Interviewer: The binder covers a mostly helical, largely nonpolar surface on a cytochrome c domain-containing protein from Gammaproteobacteria. The target sequence is: MKTILLFSIITLASLTSSNLSAAGDAAAGKASYMICAACHGVKGEGNRGMQSPRLAGQDAWYIASSLKRFKDGTRGANDPVAATMVPMAKMLSDKQIEDVSAYIATL

The starting binder, a 116-residue nanobody, is: EVQLVESGGGLVQAGGSLGLSCSASGLTFPVAFSGWYRQAPGKQREFVARIISSGIITYADTVKGRFTISRDNAKNTVYLQMNSLKPEDTAVYYCSSMVAKLGLYWGQGTLVTVSS

Here is the predicted structure of the unmutated complex.
Amino acid sequence: MKTILLFSIITLASLTSSNLSAAGDAAAGKASYMICAACHGVKGEGNRGMQSPRLAGQDAWYIASSLKRFKDGTRGANDPVAATMVPMAKMLSDKQIEDVSAYIATL
Amino acid sequence: EVQLVESGGGLVQAGGSLGLSCSASGLTFPVAFSGWYRQAPGKQREFVARIISSGIITYADTVKGRFTISRDNAKNTVYLQMNSLKPEDTAVYYCSSMVAKLGLYWGQGTLVTVSS
């Protein structure tokens, strides 16, 4: 009986869509960003007086990896200026990190 | 709701010392960090000192070795001990605290005048 079964199996395997596992929801991230704006600016422009660098123009994957490393303590622990971001990152869930990073990338 | 109140400002001669306090009330969430900032007349507000929840402390280069930030969590109070004061330390000093989930709060400021 005929070759029809081979085509159906191949088609279904391609539905392992890597949908959205790496990309955050920027609309949701805007809400989480409001607390960041107090130091980093409403548009991510930074604030030298707060020792808070510009965030605008940075890639979402870099922001997300940086926040994860602040949160797990592998970044900022030995740099007193950057260490301020450790307690800030620990307040974020993993979902919020992805979402706020997607939002920051739009700034 | 959350209020920060500075105290301890005043007039002091160069070489003297002054201690500032910042009392917080209405705290319903942990403080992620607290700091001191100052603004001299006609200048932008600048960073002085910060203490984060883990106890790590940062100072501006212009105050290192002369100023000490400390914290009493039981009293919800942050201190700034200022020694070897100079006329260029003359400013309004503001305390600030980042309150988890709520955001950044500022006190009203306290004037420090250092005369030569």
């Amino acid at each position: 009986m005929k070759t029809i079964l081979l085509f159906s199996i191949i088609t279904l395997a391609s539905l392992t869509s890597s949908n959205l596992s790496a990309a955050g929801d920027a609309a949701a991230g805007k809400a989480s960003y409001m607390i960041c704006a107090a130091c980093h600016g409403v548009k991510g422009e930074g604030n030298r007086g707060m020792q808070s660098p510009r965030l605008a123009g940075q890639d979402a994957w870099y922001i997300a990896s940086s926040l994860k490393r602040f949160k797990d303590g592998t970044r900022g622990a030995n740099d007193p200026v950057a260490a301020t971001m450790v307690p800030m990152a620990k307040m974020l869930s993993d979902k919020q990190i992805e979402d706020v990073s997607a939002y920051i990338a739009t700034l | 709701e959350v209020q920060l109140v500075e105290s301890g400002g005043g007039l002091v001669q160069a070489g003297g010392s002054l201690g500032l306090s910042c009392s917080a009330s209405g705290l319903t969430f942990p403080v992620a960090f607290s700091g001191w900032y100052r603004q001299a007349p006609g200048k932008q507000r600048e960073f002085v000192a910060r203490i984060i929840s883990s106890g790590i402390i940062t100072y501006a280069d212009t105050v290192k070795g002369r100023f000490t930030i400390s914290r009493d969590n039981a009293k919800n109070t942050v201190y700034l001990q200022m020694n070897s004061l100079k006329p260029e330390d003359t400013a309004v000093y503001y305390c600030s605290s980042m309150v988890a989930k709520l955001g950044l709060y500022w006190g009203q400021g306290t004037l420090v005048t250092v005369s030569s």

How do they meet?

Designer: Every structure and outcome here is a computational prediction, with no assay behind it. Numbering runs sequentially along each chain, without antibody conventions. The binder's CDR1 and CDR2 cover the target from Pro80 to Met88, while CDR3 reaches target Ala38, Met88 and Met91. Framework residues lie against target Met50 and Gln51. Each trial mutates the reference, the best binder so far.

Interviewer: Is Ala100→Leu/Lys101→Pro worth making?

Designer: Probably, yes. A gain in binding is predicted, and this becomes the reference. In CDR3, Ala100 reaches only target Met91, whereas leucine also meets Ile35 and Met88, plausibly filling a hydrophobic hollow. Proline, like the lysine, only grazes target Ile35 and Met91, but may stiffen the loop. Neither mutation can claim the credit alone.

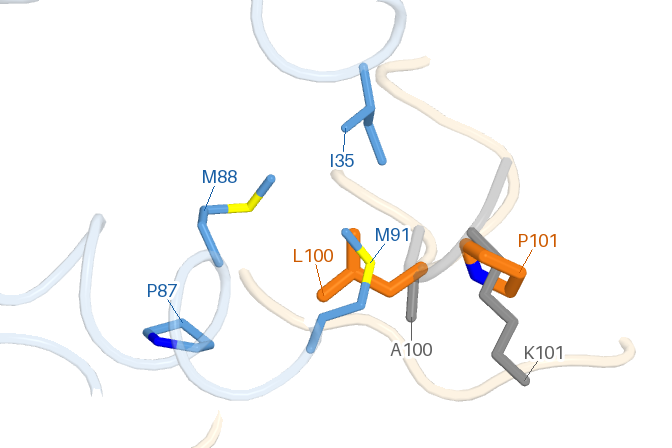
Ala100→Leu/Lys101→Pro near target Ile35, Pro87, Met88 and Met91, with old side chains gray, new ones orange and target residues blue. Each close-up shows one of several predicted models, with close polar atoms joined by dashes; a bond that most other predictions lack is treated as absent in the text.

Interviewer: Does the Ile57→Leu/Pro101→Arg variant lose affinity?

Designer: Yes, affinity is predicted to fall. Position 57 in CDR2 only brushes target Pro80 with either side chain. Arg101 loses proline's light touch on target Ile35, and neighboring Leu100 lets go of target Met88. That suggests a disturbed CDR3, though the mutations aren't separated.

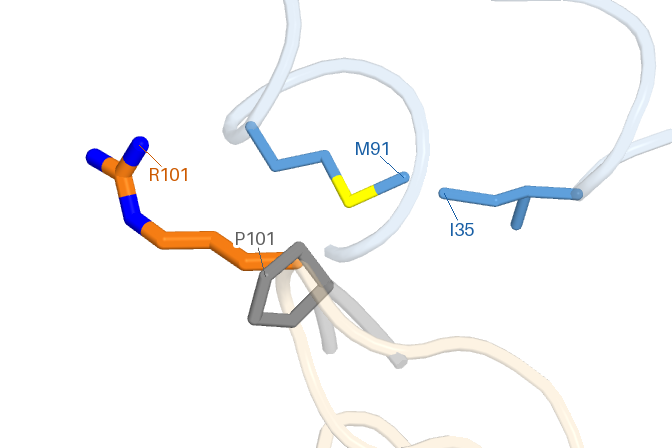
Pro101→Arg beside target Ile35 and Met91.

Interviewer: If I introduce Ile56→Leu/Pro101→Met, does binding go down?

Designer: Yes, it drops sharply in the prediction. Ile56 in CDR2 rests against target Pro80 and Ala83, while leucine, branching farther from the backbone, only skims them and Ala77. Met101 keeps proline's faint contacts, but Leu100 again loses target Met88. Both loops may fit less closely.

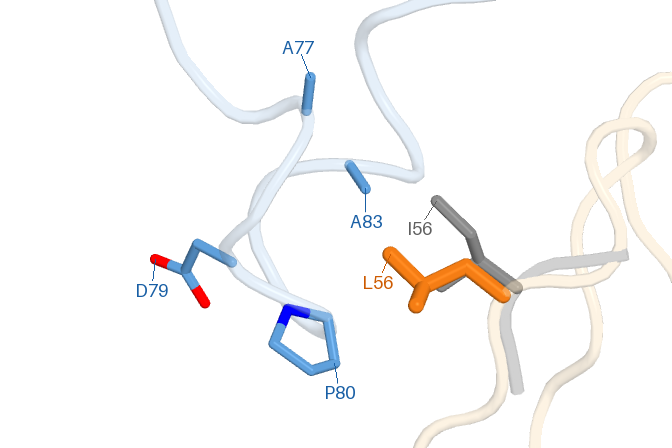
Ile56→Leu with target Ala77, Asp79, Pro80 and Ala83.

Interviewer: Is Ile57→Phe/Leu100→Phe worth pursuing?

Designer: Not for binding, which is predicted to be about the same, so the reference stays. Phe100 keeps leucine's partners and adds target Leu92, while Phe57 stays peripheral. Binder Ile52 gains contact with target Pro87, but binder Thr58 loses its hydrogen bond to the Pro80 backbone. These gains and losses may cancel.

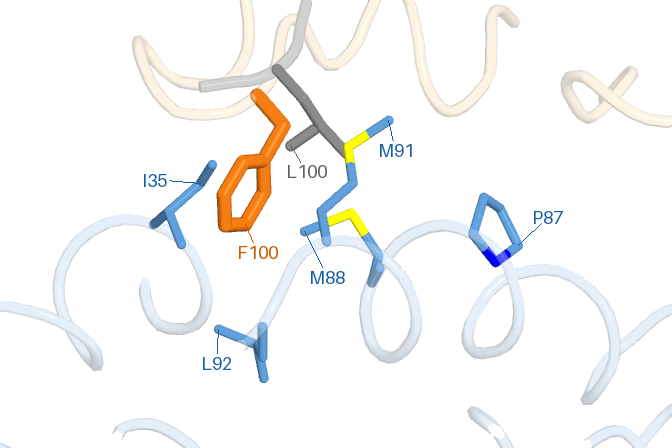
Leu100→Phe among target Ile35, Pro87, Met88, Met91 and Leu92.

Interviewer: I'm thinking about Pro101→Met/Leu104→Val. Worth it?

Designer: Probably not; binding is predicted to fall steeply, and the variant has no reliable placement on the target. In the reference, Leu104 of CDR3 leans on target Ala38. The shorter valine might not reach it, and removing proline might loosen the loop, but both are inferences.

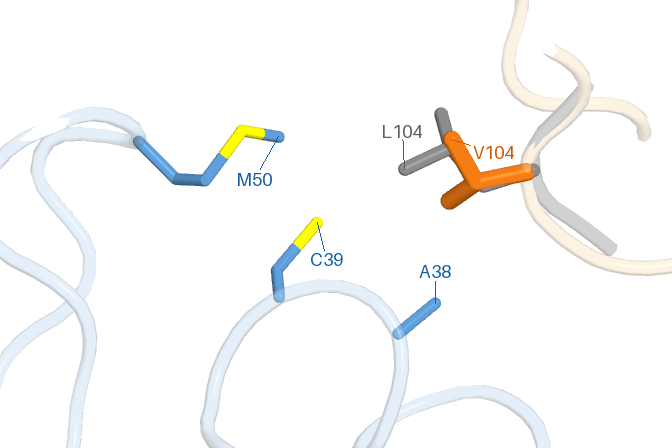
Leu104→Val, laid onto the reference pose, near target Ala38, Cys39 and Met50.

Interviewer: Does Ile52→Val/Ile56→Thr cost affinity?

Designer: No, it gains predicted affinity, and both mutations enter the reference. In the outgoing reference, Ile52 of CDR2 contacts only target Ala83; valine meets Ala83, Thr84 and Pro87. Thr56 keeps isoleucine's contacts with target Pro80 and Ala83. Binder Arg50 does lose a hydrogen bond to target Thr84. Smaller side chains that still branch near the backbone may together let CDR2 settle against the helix.

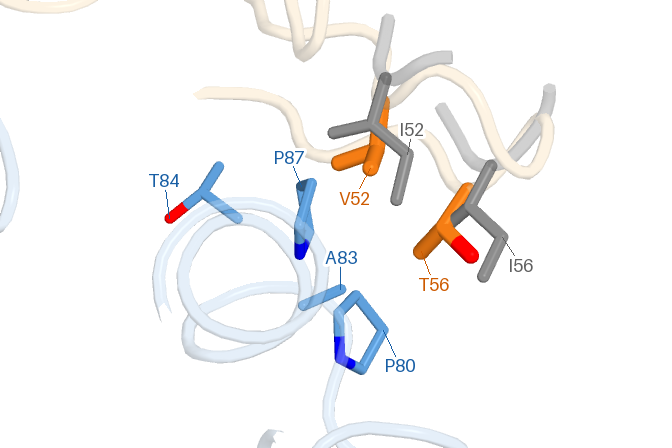
Ile52→Val/Ile56→Thr against target Pro80, Ala83, Thr84 and Pro87.

Interviewer: With Arg50→Tyr/Leu100→Met, does binding go down?

Designer: Yes, the predicted drop is large, and no dependable pose emerges. The binder's Arg50, in CDR2, hydrogen-bonds to the backbone of target Met50 and lies against Thr84. Tyrosine probably can't reproduce that reach and bonding. Methionine at 100 is still hydrophobic but more flexible, and its share of the loss is unknown.

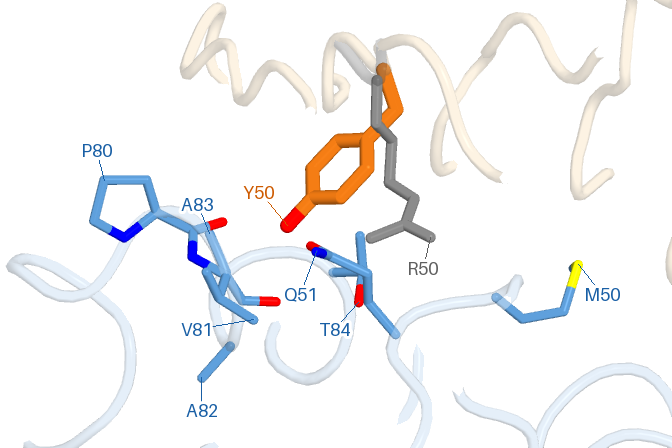
Arg50→Tyr, laid onto the reference pose, near target Met50, Gln51, Val81 and Thr84.

Interviewer: Is the Val52→Trp/Leu100→Val variant worth pursuing?

Designer: No, it is predicted to bind far worse, and the pose shifts. Trp52 keeps valine's partners, but Val100 gives up target Ile35, Met88 and Met91 and merely grazes Pro87. Binder Phe33 slides from target Met88 to Pro87, Arg50 loses its bond to target Met50, and Thr56 leaves Pro80. New contacts from framework Gln44 and Arg45 to target Asn47 apparently don't compensate. Too much bulk at 52 and too little at 100 could tilt the binder.

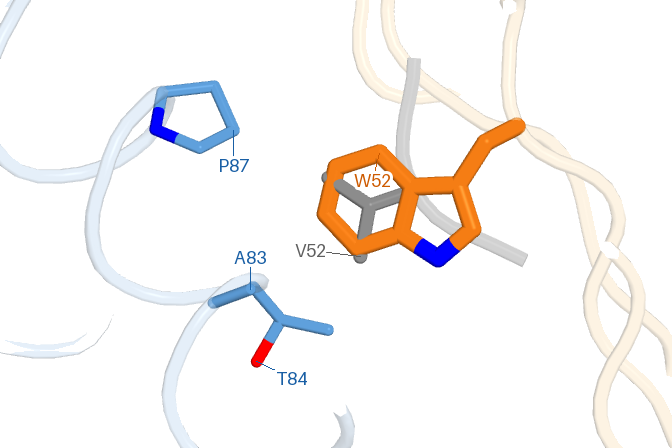
Val52→Trp against target Ala83, Thr84 and Pro87.

Interviewer: Would Leu100→Glu/Gly103→Leu be worth it?

Designer: Probably not; a large loss of binding is predicted, with no trustworthy pose. Glutamate would bring a charge into the nonpolar hollow that leucine fills. Gly103 lies just within reach of target Ile35, and a leucine there might crowd it or restrict the turn of CDR3. Either could be responsible.

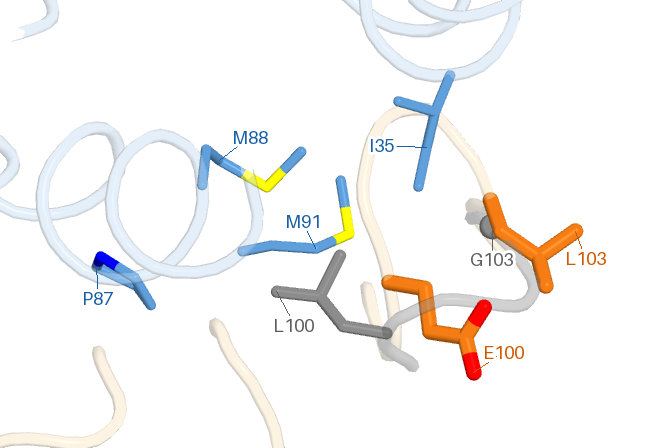
Leu100→Glu/Gly103→Leu, laid onto the reference pose, near target Ile35, Pro87, Met88 and Met91.

Interviewer: Does the Thr56→Ile/Met98→Leu variant lose affinity?

Designer: Yes, predicted affinity falls greatly, and its placement is uncertain. Met98 in the reference's CDR3 sits against target Ile35 and Met88, where a branched leucine may fit poorly. Isoleucine at 56 met target Pro80 and Ala83 in earlier references, which points suspicion toward position 98 without settling it.

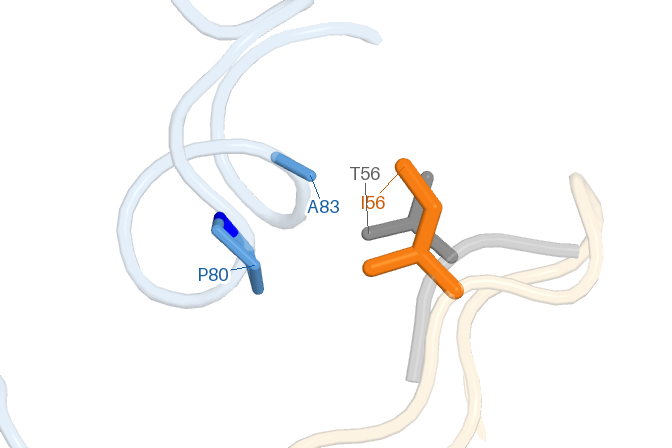
Thr56→Ile beside target Pro80 and Ala83.

Interviewer: If I introduce Phe33→Ser, does binding go down?

Designer: Yes, it is expected to drop heavily, and the complex can't be modelled with confidence. This CDR1 ring lies against target Thr84 and Met88. A small, polar serine would presumably leave a gap in the middle of the interface. As a single mutation, it shows how much the prediction depends on Phe33.

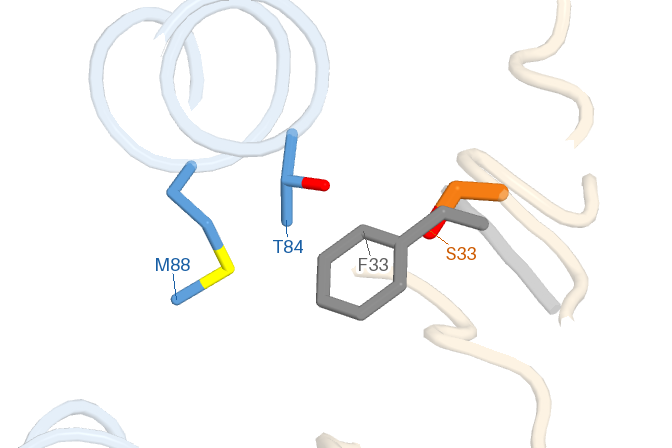
Phe33→Ser beside target Thr84 and Met88.

Interviewer: Is Thr58→Arg worth pursuing?

Designer: Not for binding; the prediction is essentially unchanged, and the reference stays. Thr58 in CDR2 hydrogen-bonds to the backbone of target Pro80 and touches Val81. Arginine trades that bond for one to target Gln51 and lies along Gln51, Pro80 and Val81. There seems to be room for it, but the extra contact brings no net benefit.

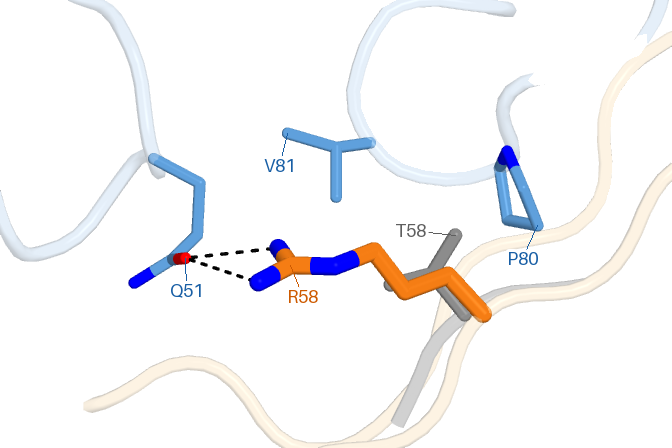
Thr58→Arg with target Gln51, Pro80 and Val81.

Interviewer: And Thr58→Asn/Leu104→Gly, is that worth it?

Designer: Probably not; binding is predicted to be much weaker, without a credible pose. Glycine removes the side chain that meets target Ala38 and makes CDR3 more flexible. Asparagine may suit target Pro80 and Val81 poorly, but position 58 tolerates arginine, so I lean toward Gly104 as the cause.

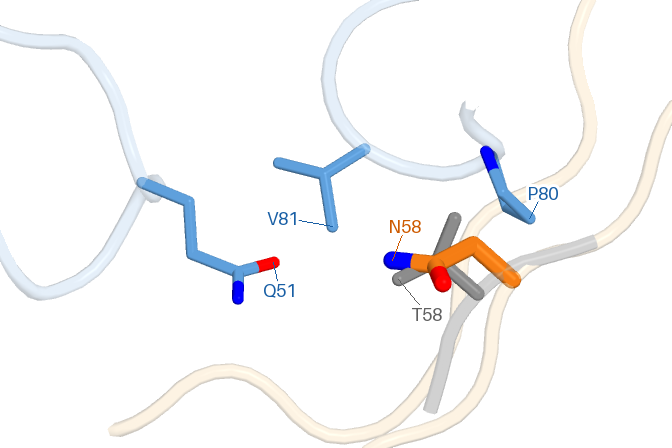
Thr58→Asn with target Gln51, Pro80 and Val81.

Interviewer: Does the Arg50→Ser variant lose affinity?

Designer: Yes, a great deal in the prediction, and no convincing binding position is found. Serine is probably too short to bond with the target's Met50 backbone or cover Thr84. This mutation isolates the arginine's importance, and agrees with the loss in the variant carrying tyrosine there.

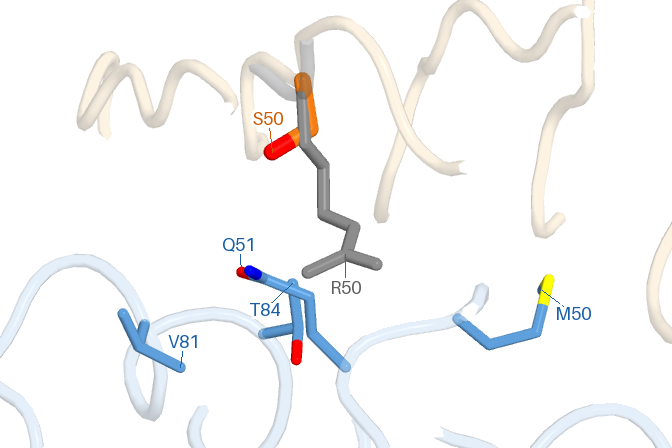
Arg50→Ser, laid onto the reference pose, near target Met50, Gln51, Val81 and Thr84.

Interviewer: If I introduce Ala32→Ser/Phe33→Gln, does binding go down?

Designer: Yes, predicted binding falls a long way, and the pose is unresolved. Ala32 in CDR1 normally touches target Pro87, with Phe33 covering Thr84 and Met88. Both mutations put polar groups on a mostly nonpolar face. Given the Phe33→Ser result, losing the ring could be enough, so this says little about position 32.

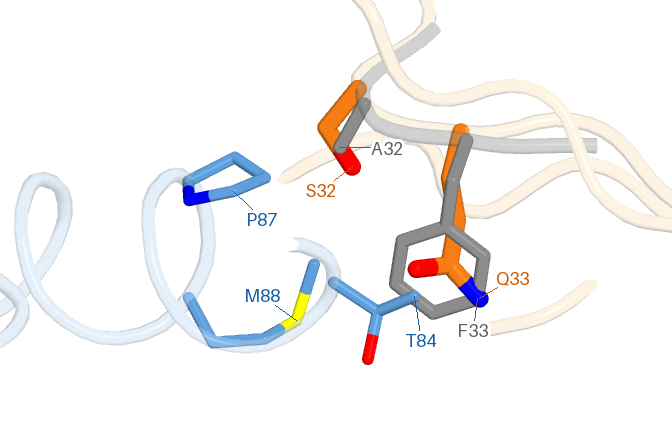
Ala32→Ser/Phe33→Gln beside target Thr84, Pro87 and Met88.

Interviewer: Is the Val52→Leu variant worth pursuing?

Designer: Not for binding, which is computed to stay about level, so valine remains. Leucine keeps target Ala83 and Thr84 but loses Pro87. Binder Arg50 regains its hydrogen bond to Thr84, while binder Thr56 leaves Ala83 and Thr58 loses its hold on Pro80 and Val81. CDR2 seems to absorb the extra bulk by rearranging.

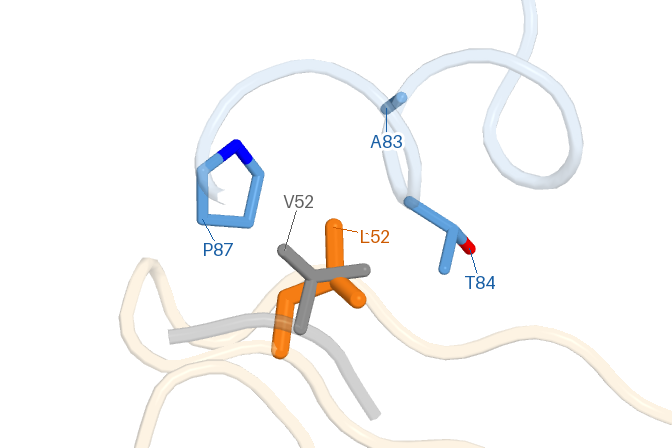
Val52→Leu against target Ala83, Thr84 and Pro87.

Interviewer: I'm thinking about Pro101→Gly. Worth it?

Designer: Probably not; a large fall in binding is predicted. Proline only grazes target Ile35 and Met91, and glycine still grazes Met91, so the contacts hardly explain it. Proline's rigid backbone may hold CDR3 in shape, which would also fit the losses in the variants with arginine or methionine here.

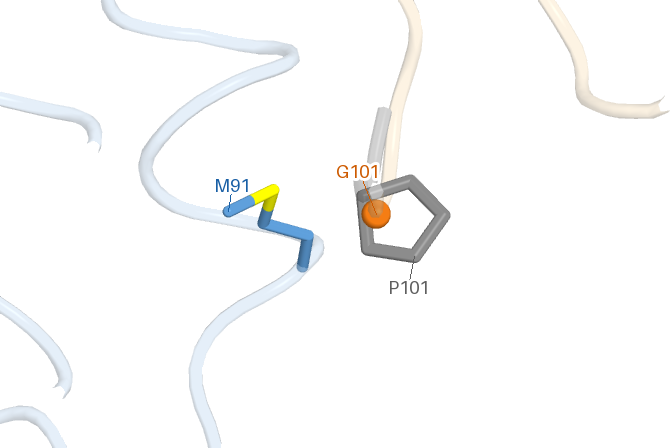
Pro101→Gly near target Met91.

Interviewer: Does the Thr58→Ala variant lose affinity?

Designer: No, it is predicted to gain affinity, and it becomes the reference. Alanine gives up the hydrogen bond to target Pro80 but nestles against Pro80 and Val81. Meanwhile, binder Arg50 gains a hydrogen bond to the Val81 backbone. The smaller neighbor may give that arginine room to settle. Threonine's own bond appears dispensable, as the Thr58→Arg trial also suggests.

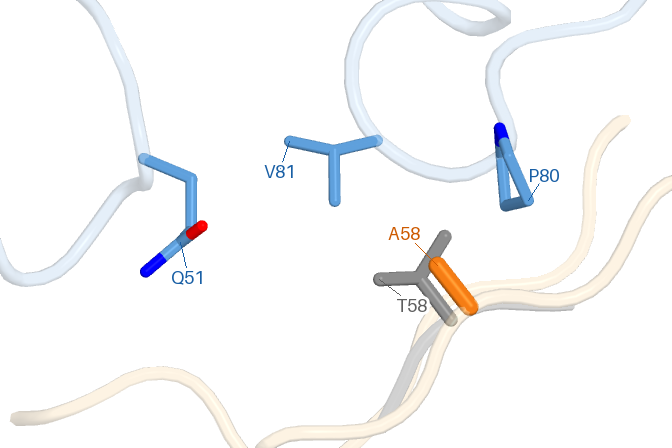
Thr58→Ala with target Gln51, Pro80 and Val81.

Interviewer: Which design comes out best overall?

Designer: The one carrying Ile52→Val/Ile56→Thr/Thr58→Ala/Ala100→Leu/Lys101→Pro. It is predicted to bind far better than the start, with a confidently modelled interface. Its sequence is: EVQLVESGGGLVQAGGSLGLSCSASGLTFPVAFSGWYRQAPGKQREFVARIVSSGTIAYADTVKGRFTISRDNAKNTVYLQMNSLKPEDTAVYYCSSMVLPLGLYWGQGTLVTVSS

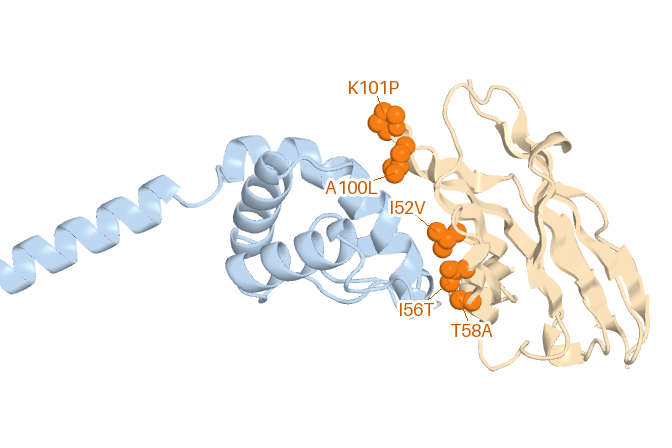
The whole final complex, with the target pale blue, the binder pale orange and side chains that differ from the start as orange spheres.

Interviewer: So what does this target want from a binder?

Designer: The predictions favor a close nonpolar fit around a polar anchor. The anchor is binder Arg50, hydrogen-bonded to the backbone of target Met50 and Val81. Binder Phe33 supplies a ring over target Thr84 and Met88, and Pro101 probably braces CDR3. Single mutations support all three.

The target's Ile35, Met88 and Met91 appear to want a sizeable hydrophobic side chain at binder position 100, such as leucine or perhaps phenylalanine. Met98 and Leu104 look worth keeping, though they change only alongside other mutations. Along the target from Pro80 to Pro87, compact CDR2 residues are favored: Val52, Thr56 and Ala58. Framework Tyr37, Phe47 and Trp106 cover target Gly49 to Gln51, but no trial tests them.

The predictions argue against shortening Arg50, making position 33 polar or replacing Pro101. More tentatively, avoid a small or charged residue at 100, a bulky ring at 52 and a shorter side chain at 104.